The target is ribonuclease VapC from Actinomycetes.

Target sequence: MIVVDASALVEWMTDAAGRSDDVAVLLARDAHWVATEHLLVEAMSAFRGLWLGGGLDDAQFDELARRLASYELDVWPTRPLLPRIRELAHNATTYDAAYIALAEEVGAPLVTTDAKLAAVPGIRCTILGP

Starting minibinder sequence: GNKAEVDELYFAEHKGDLYLVFILRIERPDGRVKFRLYAFEIKDEESLRRALEEVERIVEASQ

A model of the two together, with the target as the first chain:
């Protein structure tokens, strides 16, 4: 298992920062992708941001949305993660804390493009990044 | 059964190592489509040959 965050999916799918190849290798580490309930909405929000900024045309955004819907994700409920998200609140955003909490809960590495997550105090999961 | 095919096949570098990246497209009889992502480390001609054989095996096994 690997836990996948939105930054990793978006970078792999769009190459917006030029790291798509690195992220593809990390995502291919395991075929079982574990996700939070908000992953798909967060990824769509990032695509919309690129589209509004001129980084994607209409057809590219349409294709990304269709491809995102086609990936198999093992989605886990957020409710059991809330106590751990609260514990991390001083040192991580709520979205980042949810990914960390999920990775800890399932005992799997978190694939992310945000290398600074490895420095969050007290995390109990491995962070994999480009 | 399913229709399976190579969607993308390309080389990628990660931390100085070479990989063959393979995206499998699977279309179910009901028209739903899913994608799966694989990467094989490439060190030499033999590892490349093995990776390409594995791509073929996975496509065949996914139908």
């Amino acid at each position: 298992m690997i836990v996948v965050d939105a930054s990793a999916l978006v970078e792999w799918m769009t190459d917006a920062a030029g790291r798509s190849d690195d992220v593809a290798v990390l995502l291919a580490r395991d075929a079982h992708w574990v996700a939070t309930e908000h992953l798909l909405v967060e990824a769509m929000s990032a695509f919309r941001g690129l589209w509004l900024g001129g980084g994607l045309d209409d057809a590219q955004f349409d294709e990304l949305a269709r491809r995102l819907a086609s990936y198999e994700l093992d989605v886990w409920p957020t409710r059991p993660l809330l106590p751990r998200i609260r514990e991390l609140a001083h040192n991580a955003t709520t979205y980042d804390a949810a990914y960390i909490a999920l990775a800890e809960e399932v005992g799997a590495p978190l694939v992310t493009t945000d290398a600074k997550l490895a420095a969050v105090p007290g995390i109990r999961c491995t962070i994999l990044g480009p | 059964g399913n229709k399976a095919e190579v969607d993308e096949l390309y080389f990628a570098e990660h931390k100085g190592d070479l990989y063959l990246v393979f995206i499998l497209r699977i279309e179910r009889p009901d028209g739903r489509v899913k994608f799966r992502l694989y990467a094989f480390e490439i060190k030499d001609e033999e590892s490349l040959r093995r990776a390409l054989e594995e791509v073929e095996r996975i496509v065949e096994a996914s139908q």

All structures and changes in binding described here came from computational prediction, and none was observed in an experiment.

## Trial 1: Positions 12 and 13

A12S + E13D was predicted to impair binding severely. In the starting design, A12 on the binder's first strand rested against the target's helical residue D21, while neighboring E13 only grazed D21 and D22. The mutations added a hydroxyl to the first side chain and shortened the second. The variant could not be placed reliably on the target, leaving no new contacts to interpret, and the starting design remained the incumbent.

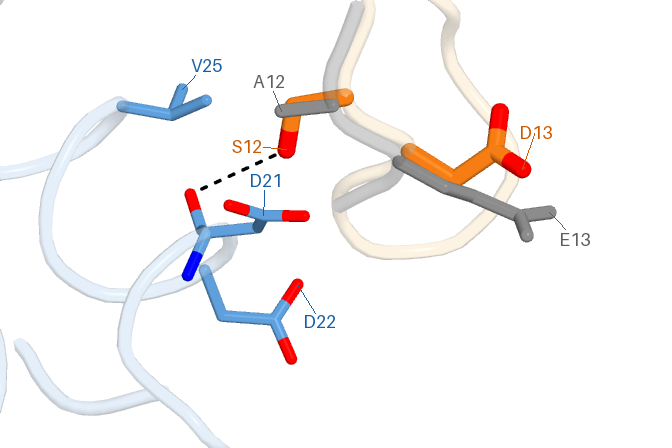
The A12S + E13D site near target D21, D22 and V25, with old side chains in gray, new ones in orange and target residues in blue. Here and below, any dashes link polar atoms that lie close in one sampled model; the description keeps to bonds found in a majority of the models.

## Trial 2: Position 36

R36M ranked about the same as the incumbent. R36, on the binder's third strand, had formed a salt bridge with E72 in a target loop. Uncharged methionine gave up that pairing and merely brushed target A31. The bridge therefore seemed dispensable here, perhaps because binder K34 offered E72 another positive partner. The mutation was not kept.

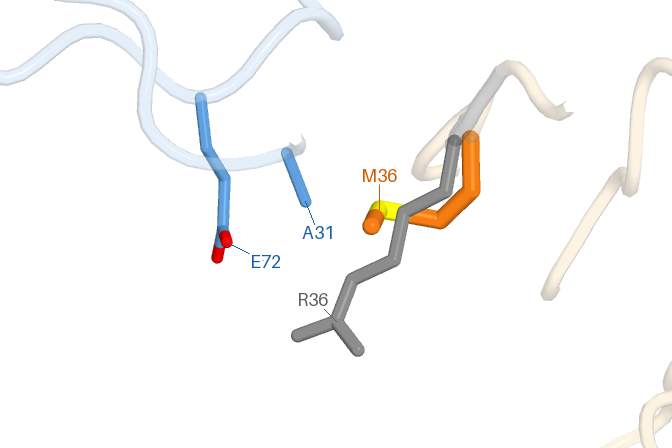
R36M shown with target A31 and E72.

## Trial 3: Positions 13 and 35

With E13D + F35Y, predicted binding was essentially unchanged. Binder D13 stayed at the fringe of target D21 and D22. On the third strand, Y35 lay against target R67, S70 and Y71 as phenylalanine had, and added a backbone-to-backbone hydrogen bond with S70. Neither mutation was carried forward, but the tolerance of E13D here made A12S the likelier cause of the loss in trial 1.

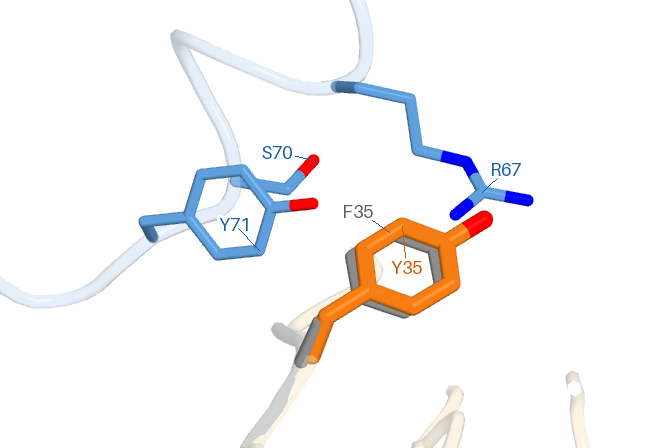
F35Y beside target R67, S70 and Y71.

## Trial 4: Position 12

A12F made a far poorer predicted binder. It replaced the methyl group that met target D21 with a large aromatic ring, and no dependable model of the complex emerged. Because this mutation came alone, it showed that position 12 was sensitive despite its modest contact. A plausible reading was that the strand lay too close to the target helix to admit a ring. Alanine stayed.

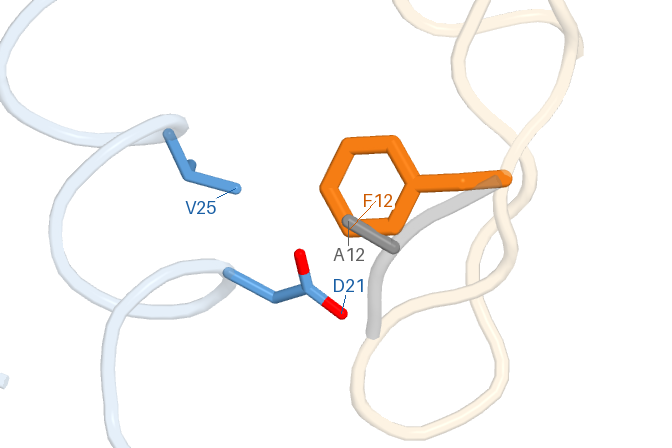
A12F with target D21 and V25.

## Trial 5: Positions 12 and 33

A12L + V33S ranked much worse than the incumbent. Leucine put a branched side chain where alanine had met target D21, while serine replaced a third-strand valine that had hardly reached target S70. The variant had no trustworthy bound arrangement and was discarded. Crowding at position 12 would fit the earlier results, although a contribution from V33S could not be excluded.

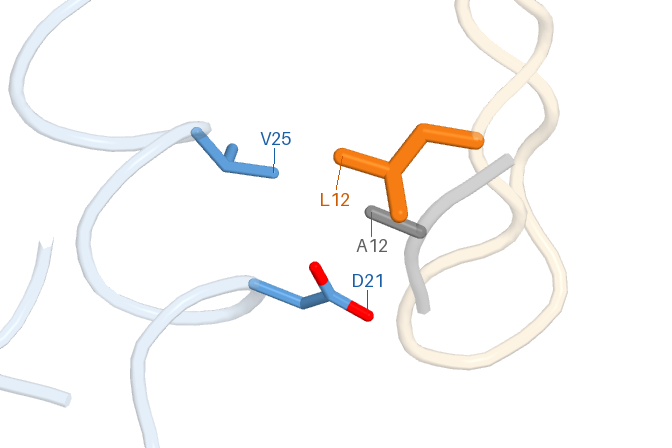
A12L near target D21 and V25.

## Trial 6: Positions 34 and 37

K34Y + L37R was predicted to impair binding greatly. Binder K34 had lain against target E72 and formed a salt bridge with it. Binder L37 had nestled in a hydrophobic patch made of the target's helical residues W12, A24, L27 and A28 and its strand residue W33. The pair thus removed a charge from a polar site and introduced one into a nonpolar site. No reliable complex was found to help separate these effects, and both mutations were dropped.

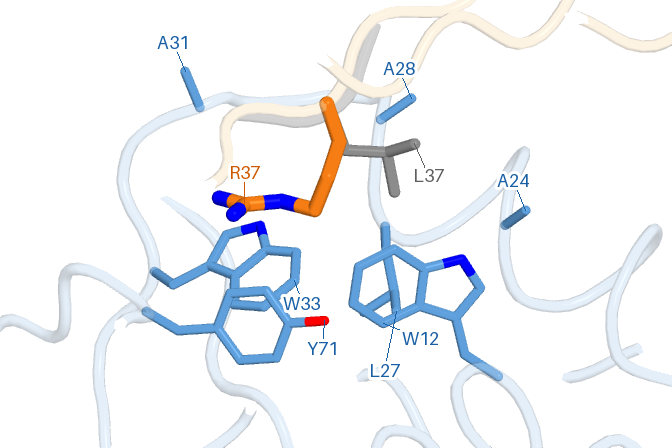
L37R among target W12, A24, L27, A28 and W33.

## Trial 7: Positions 8 and 37

The E8F + L37F variant ranked far worse. E8, on the binder's first strand, had made only marginal contact with target R67, so the more suspicious change was in the patch occupied by L37. Phenylalanine is hydrophobic too, but its broad, rigid ring may not have fitted a space suited to leucine. That remained an inference, since the mutations came together and the binding position was uncertain. The incumbent was unchanged.

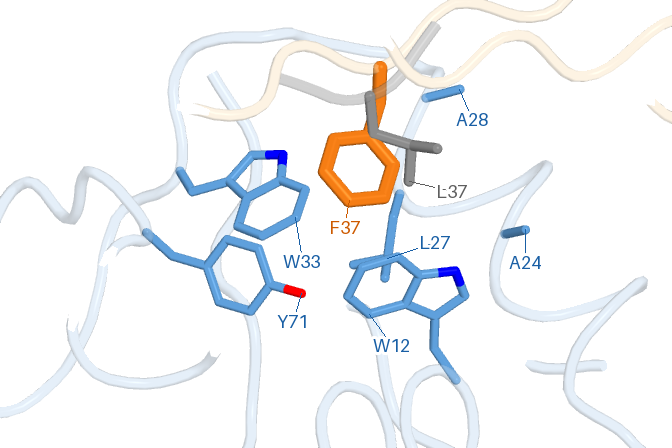
L37F with target W12, A24, L27, A28 and W33.

## Trial 8: Position 12

A12D produced a much poorer predicted binder and was rejected. It put a carboxylate where alanine had touched the acidic target residue D21, and the complex could no longer be modelled with confidence. Repulsion may have contributed, but would not explain the variants carrying serine, leucine or phenylalanine. The simplest shared explanation was a lack of room for anything larger than alanine.

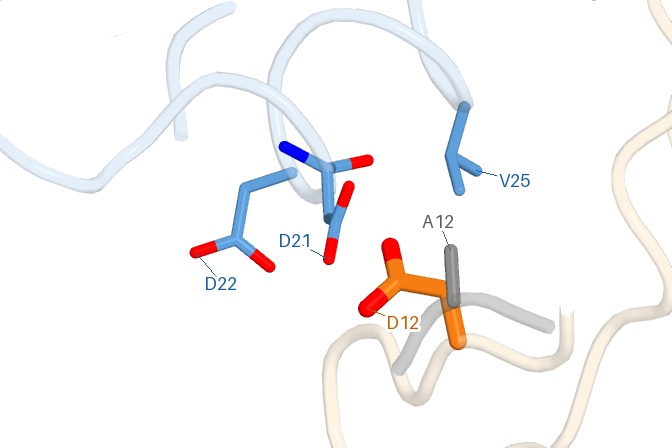
A12D alongside target D21, D22 and V25.

## Trial 9: Positions 8 and 34

E8K + K34Q left the ranking roughly where it was. Binder K8 made no persistent contact with the target. Q34 still lay against target E72, with a hydrogen bond in place of lysine's salt bridge. Position 34 apparently did not need a positive charge, which shifted suspicion for trial 6 toward L37R. Neither mutation was retained.

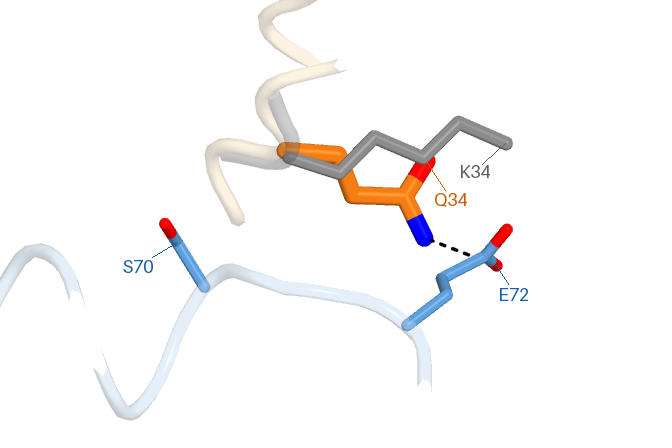
K34Q next to target S70 and E72.

## Trial 10: Positions 34 and 35

K34H + F35Q was predicted to improve binding. Binder H34 kept the packing against target E72 without the salt bridge. Q35 lost phenylalanine's contact with target R67 but stayed against S70 and Y71, and it engaged S70 through both a backbone-to-backbone hydrogen bond and further hydrogen bonding.

A polar side chain may have suited the edge of this helix better than a ring, particularly as the backbone bond alone had brought no gain in the tyrosine variant. The credit could not be divided between the mutations, and both entered the new incumbent.

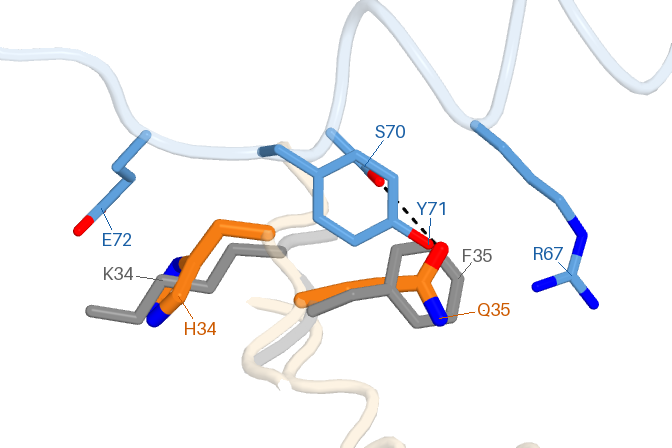
K34H + F35Q with target R67, S70, Y71 and E72.

## Trial 11: Positions 8 and 34

E8Q + H34V ranked better than the incumbent. In that design, binder E8 had come to form a salt bridge with target R67, whereas neutral Q8 only skimmed it. V34 packed against target E72, as histidine had.

The contacts did not explain the gain, since a salt bridge disappeared and nothing obvious replaced it. Valine's preference for strands might have steadied this part of the binder, but its effect was not isolated. Both mutations were carried forward.

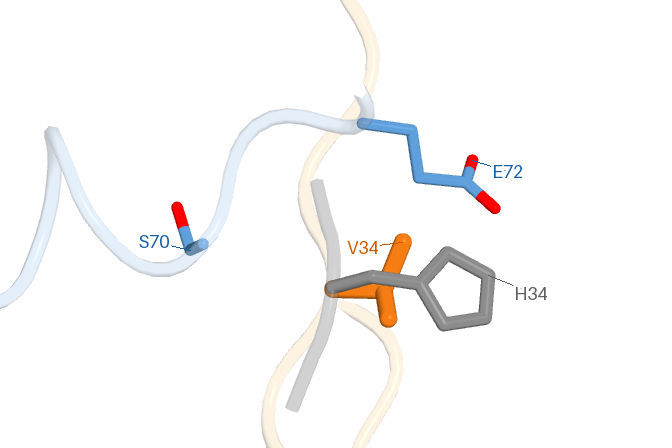
H34V beside target S70 and E72.

## Trial 12: Position 37

L37R, this time alone, was predicted to impair binding drastically. Leucine had still occupied the patch formed by target W12, A24, L27, A28 and W33, and with arginine there was no credible bound structure. Burying a charged group among nonpolar side chains is costly, which probably accounted for the result. This mutation could also have been enough to cause the loss in trial 6. Leucine was retained.

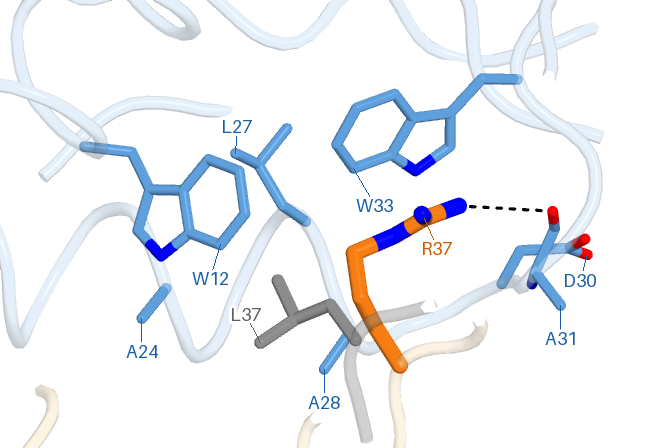
L37R with target W12, A24, L27, A28, D30, A31 and W33.

## Trial 13: Positions 8 and 40

Q8E + F40L gave a poorer predicted binder. Restoring glutamate at binder position 8 restored the salt bridge with target R67, while position 40, on the third strand, had no lasting target contact as either residue. The contacts did not account for the decline. F40L might have disturbed the binder's own packing, or glutamine might have been preferable at position 8. Either way, an added salt bridge did not guarantee a better ranking, and the pair was set aside.

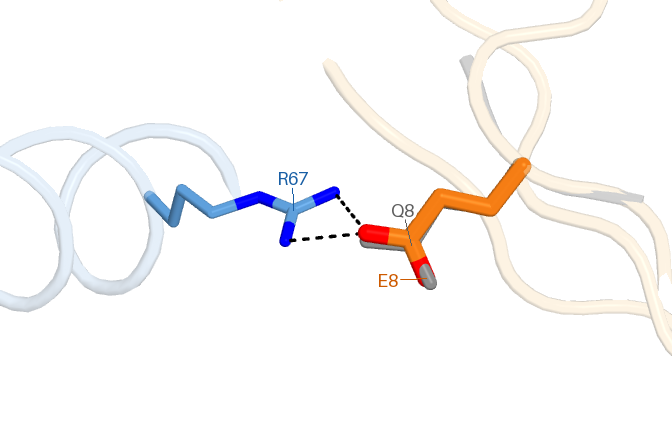
Q8E near target R67.

## Trial 14: Position 34

V34E ranked worse and was not adopted. Where valine had rested against target E72, glutamate brought a negative charge close to another. The neighboring salt bridge between binder R36 and E72 also disappeared. Since lysine, glutamine, histidine and valine had all been accommodated at position 34, charge repulsion was the most natural explanation.

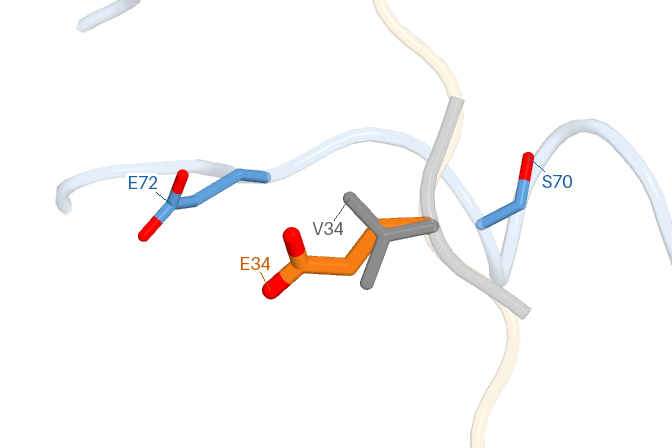
V34E with target S70 and E72.

## Trial 15: Positions 33 and 37

V33E + L37I was predicted to impair binding. Binder I37 touched the same hydrophobic residues as leucine, and E33 gained a salt bridge with the target's helical residue R66. Elsewhere, however, binder D7 lost its salt bridge with target R67, binder Q35 lost a hydrogen bond to target S70, and binder R25 came close to the similarly charged R66.

These shifts may have outweighed the new bridge, though they could not be traced to one mutation. The incumbent stood.

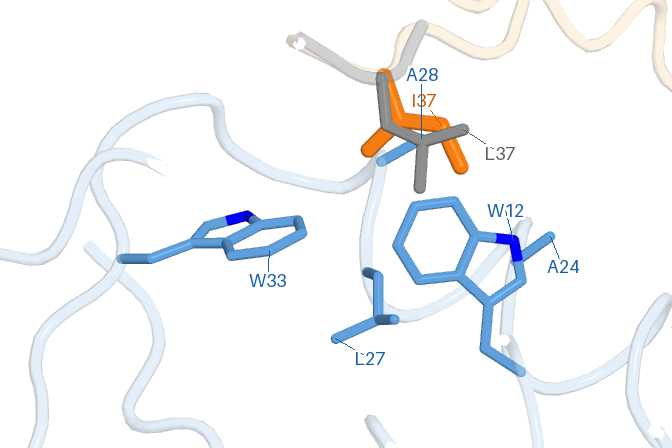
L37I among target W12, A24, L27, A28 and W33.

## Trial 16: Positions 14 and 33

H14K + V33H made a far poorer predicted binder. H14, on the binder's first strand, had hydrogen-bonded to target D22 and lain against D22, V25 and L26, while binder V33 had little contact with target S70. Lysine might seem a good partner for aspartate, but it lacks the flat ring that let histidine combine packing with a directed hydrogen bond. With no reliable complex and V33H also present, that explanation stayed tentative. Neither mutation was kept.

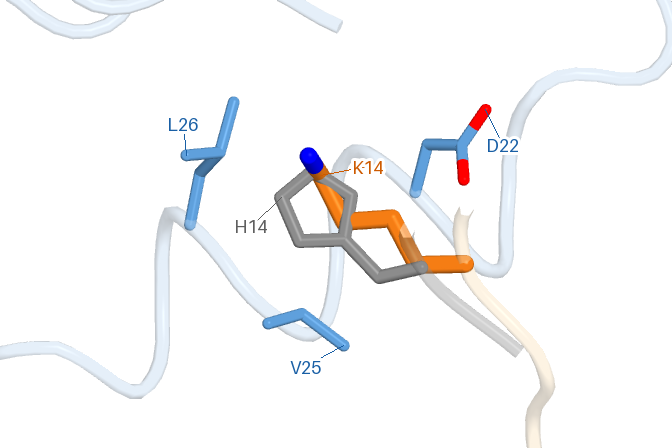
H14K beside target D22, V25 and L26.

## Trial 17: Position 35

Q35R was predicted to improve binding. Arginine preserved glutamine's hydrogen bonding with target S70, including the backbone bond, and its packing against S70 and Y71. It also reached target R67, recovering a contact that phenylalanine and tyrosine had made.

This brought positive charges close together, but arginines can pack against one another, and nearby binder D7 may have offset the repulsion. Arginine seemed to unite the reach of the aromatic residues with the hydrogen bonding of glutamine. The variant became the incumbent.

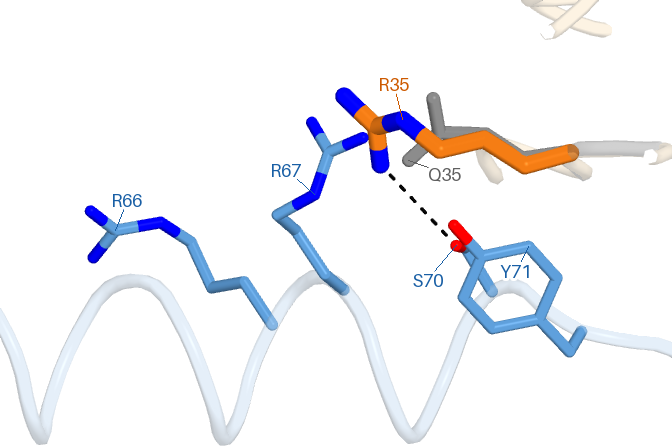
Q35R with target R66, R67, S70 and Y71.

## Trial 18: Position 38

Y38F made no appreciable difference to the ranking. This third-strand binder residue only brushed target A28, with or without its hydroxyl, so that group appeared to contribute little to the interface. The incumbent kept its tyrosine.

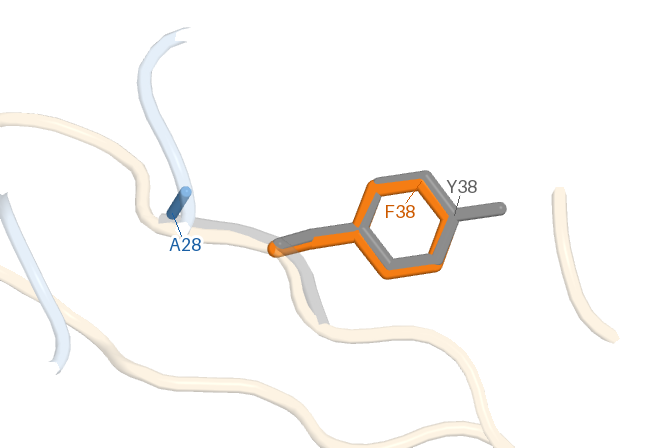
Y38F near target A28.

## The final design

The best design was the one from trial 17, which differed from the start by E8Q + K34V + F35R. It ranked far better than the starting design, and its interface was predicted with confidence.

Final sequence: GNKAEVDQLYFAEHKGDLYLVFILRIERPDGRVVRRLYAFEIKDEESLRRALEEVERIVEASQ

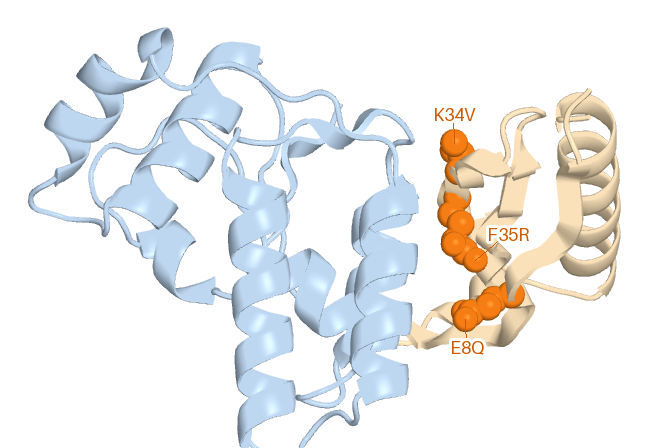
The whole final complex, with the target in pale blue, the binder in pale orange and side chains that differ from the start as orange spheres.

## What the target wants from a binder

The predictions favored a hydrophobic anchor at binder position 37, where leucine fitted among target W12, A24, L27, A28 and W33. Arginine was strongly disfavored there, and variants with phenylalanine or isoleucine also ranked worse, although each carried a second mutation. On the binder's second strand, I23 and Y19 added nonpolar contact with target W12 and V25, respectively, but neither was varied.

Along the target helix bearing D21, the predictions favored alanine at binder position 12, with every larger replacement accompanying a severe loss. Histidine at position 14 appeared worth preserving for its hydrogen bond to target D22 and its packing against V25 and L26, though it was never changed alone.

The gains came from designs altered along the target stretch from R67 to E72. Binder position 35 did best with arginine, a long side chain able to both pack and hydrogen-bond. Position 34 accepted several neutral or positive residues, with valine in the best design, but a negative charge beside target E72 was disfavored. The final design retained salt bridges from binder D7 to target R67 and from binder R36 to target E72, yet the latter had seemed dispensable in the starting design, and variants that added bridges from positions 8 or 33 ranked worse. Overall, the predictions favored close fit and hydrogen bonding to target S70 over simply adding opposite charges.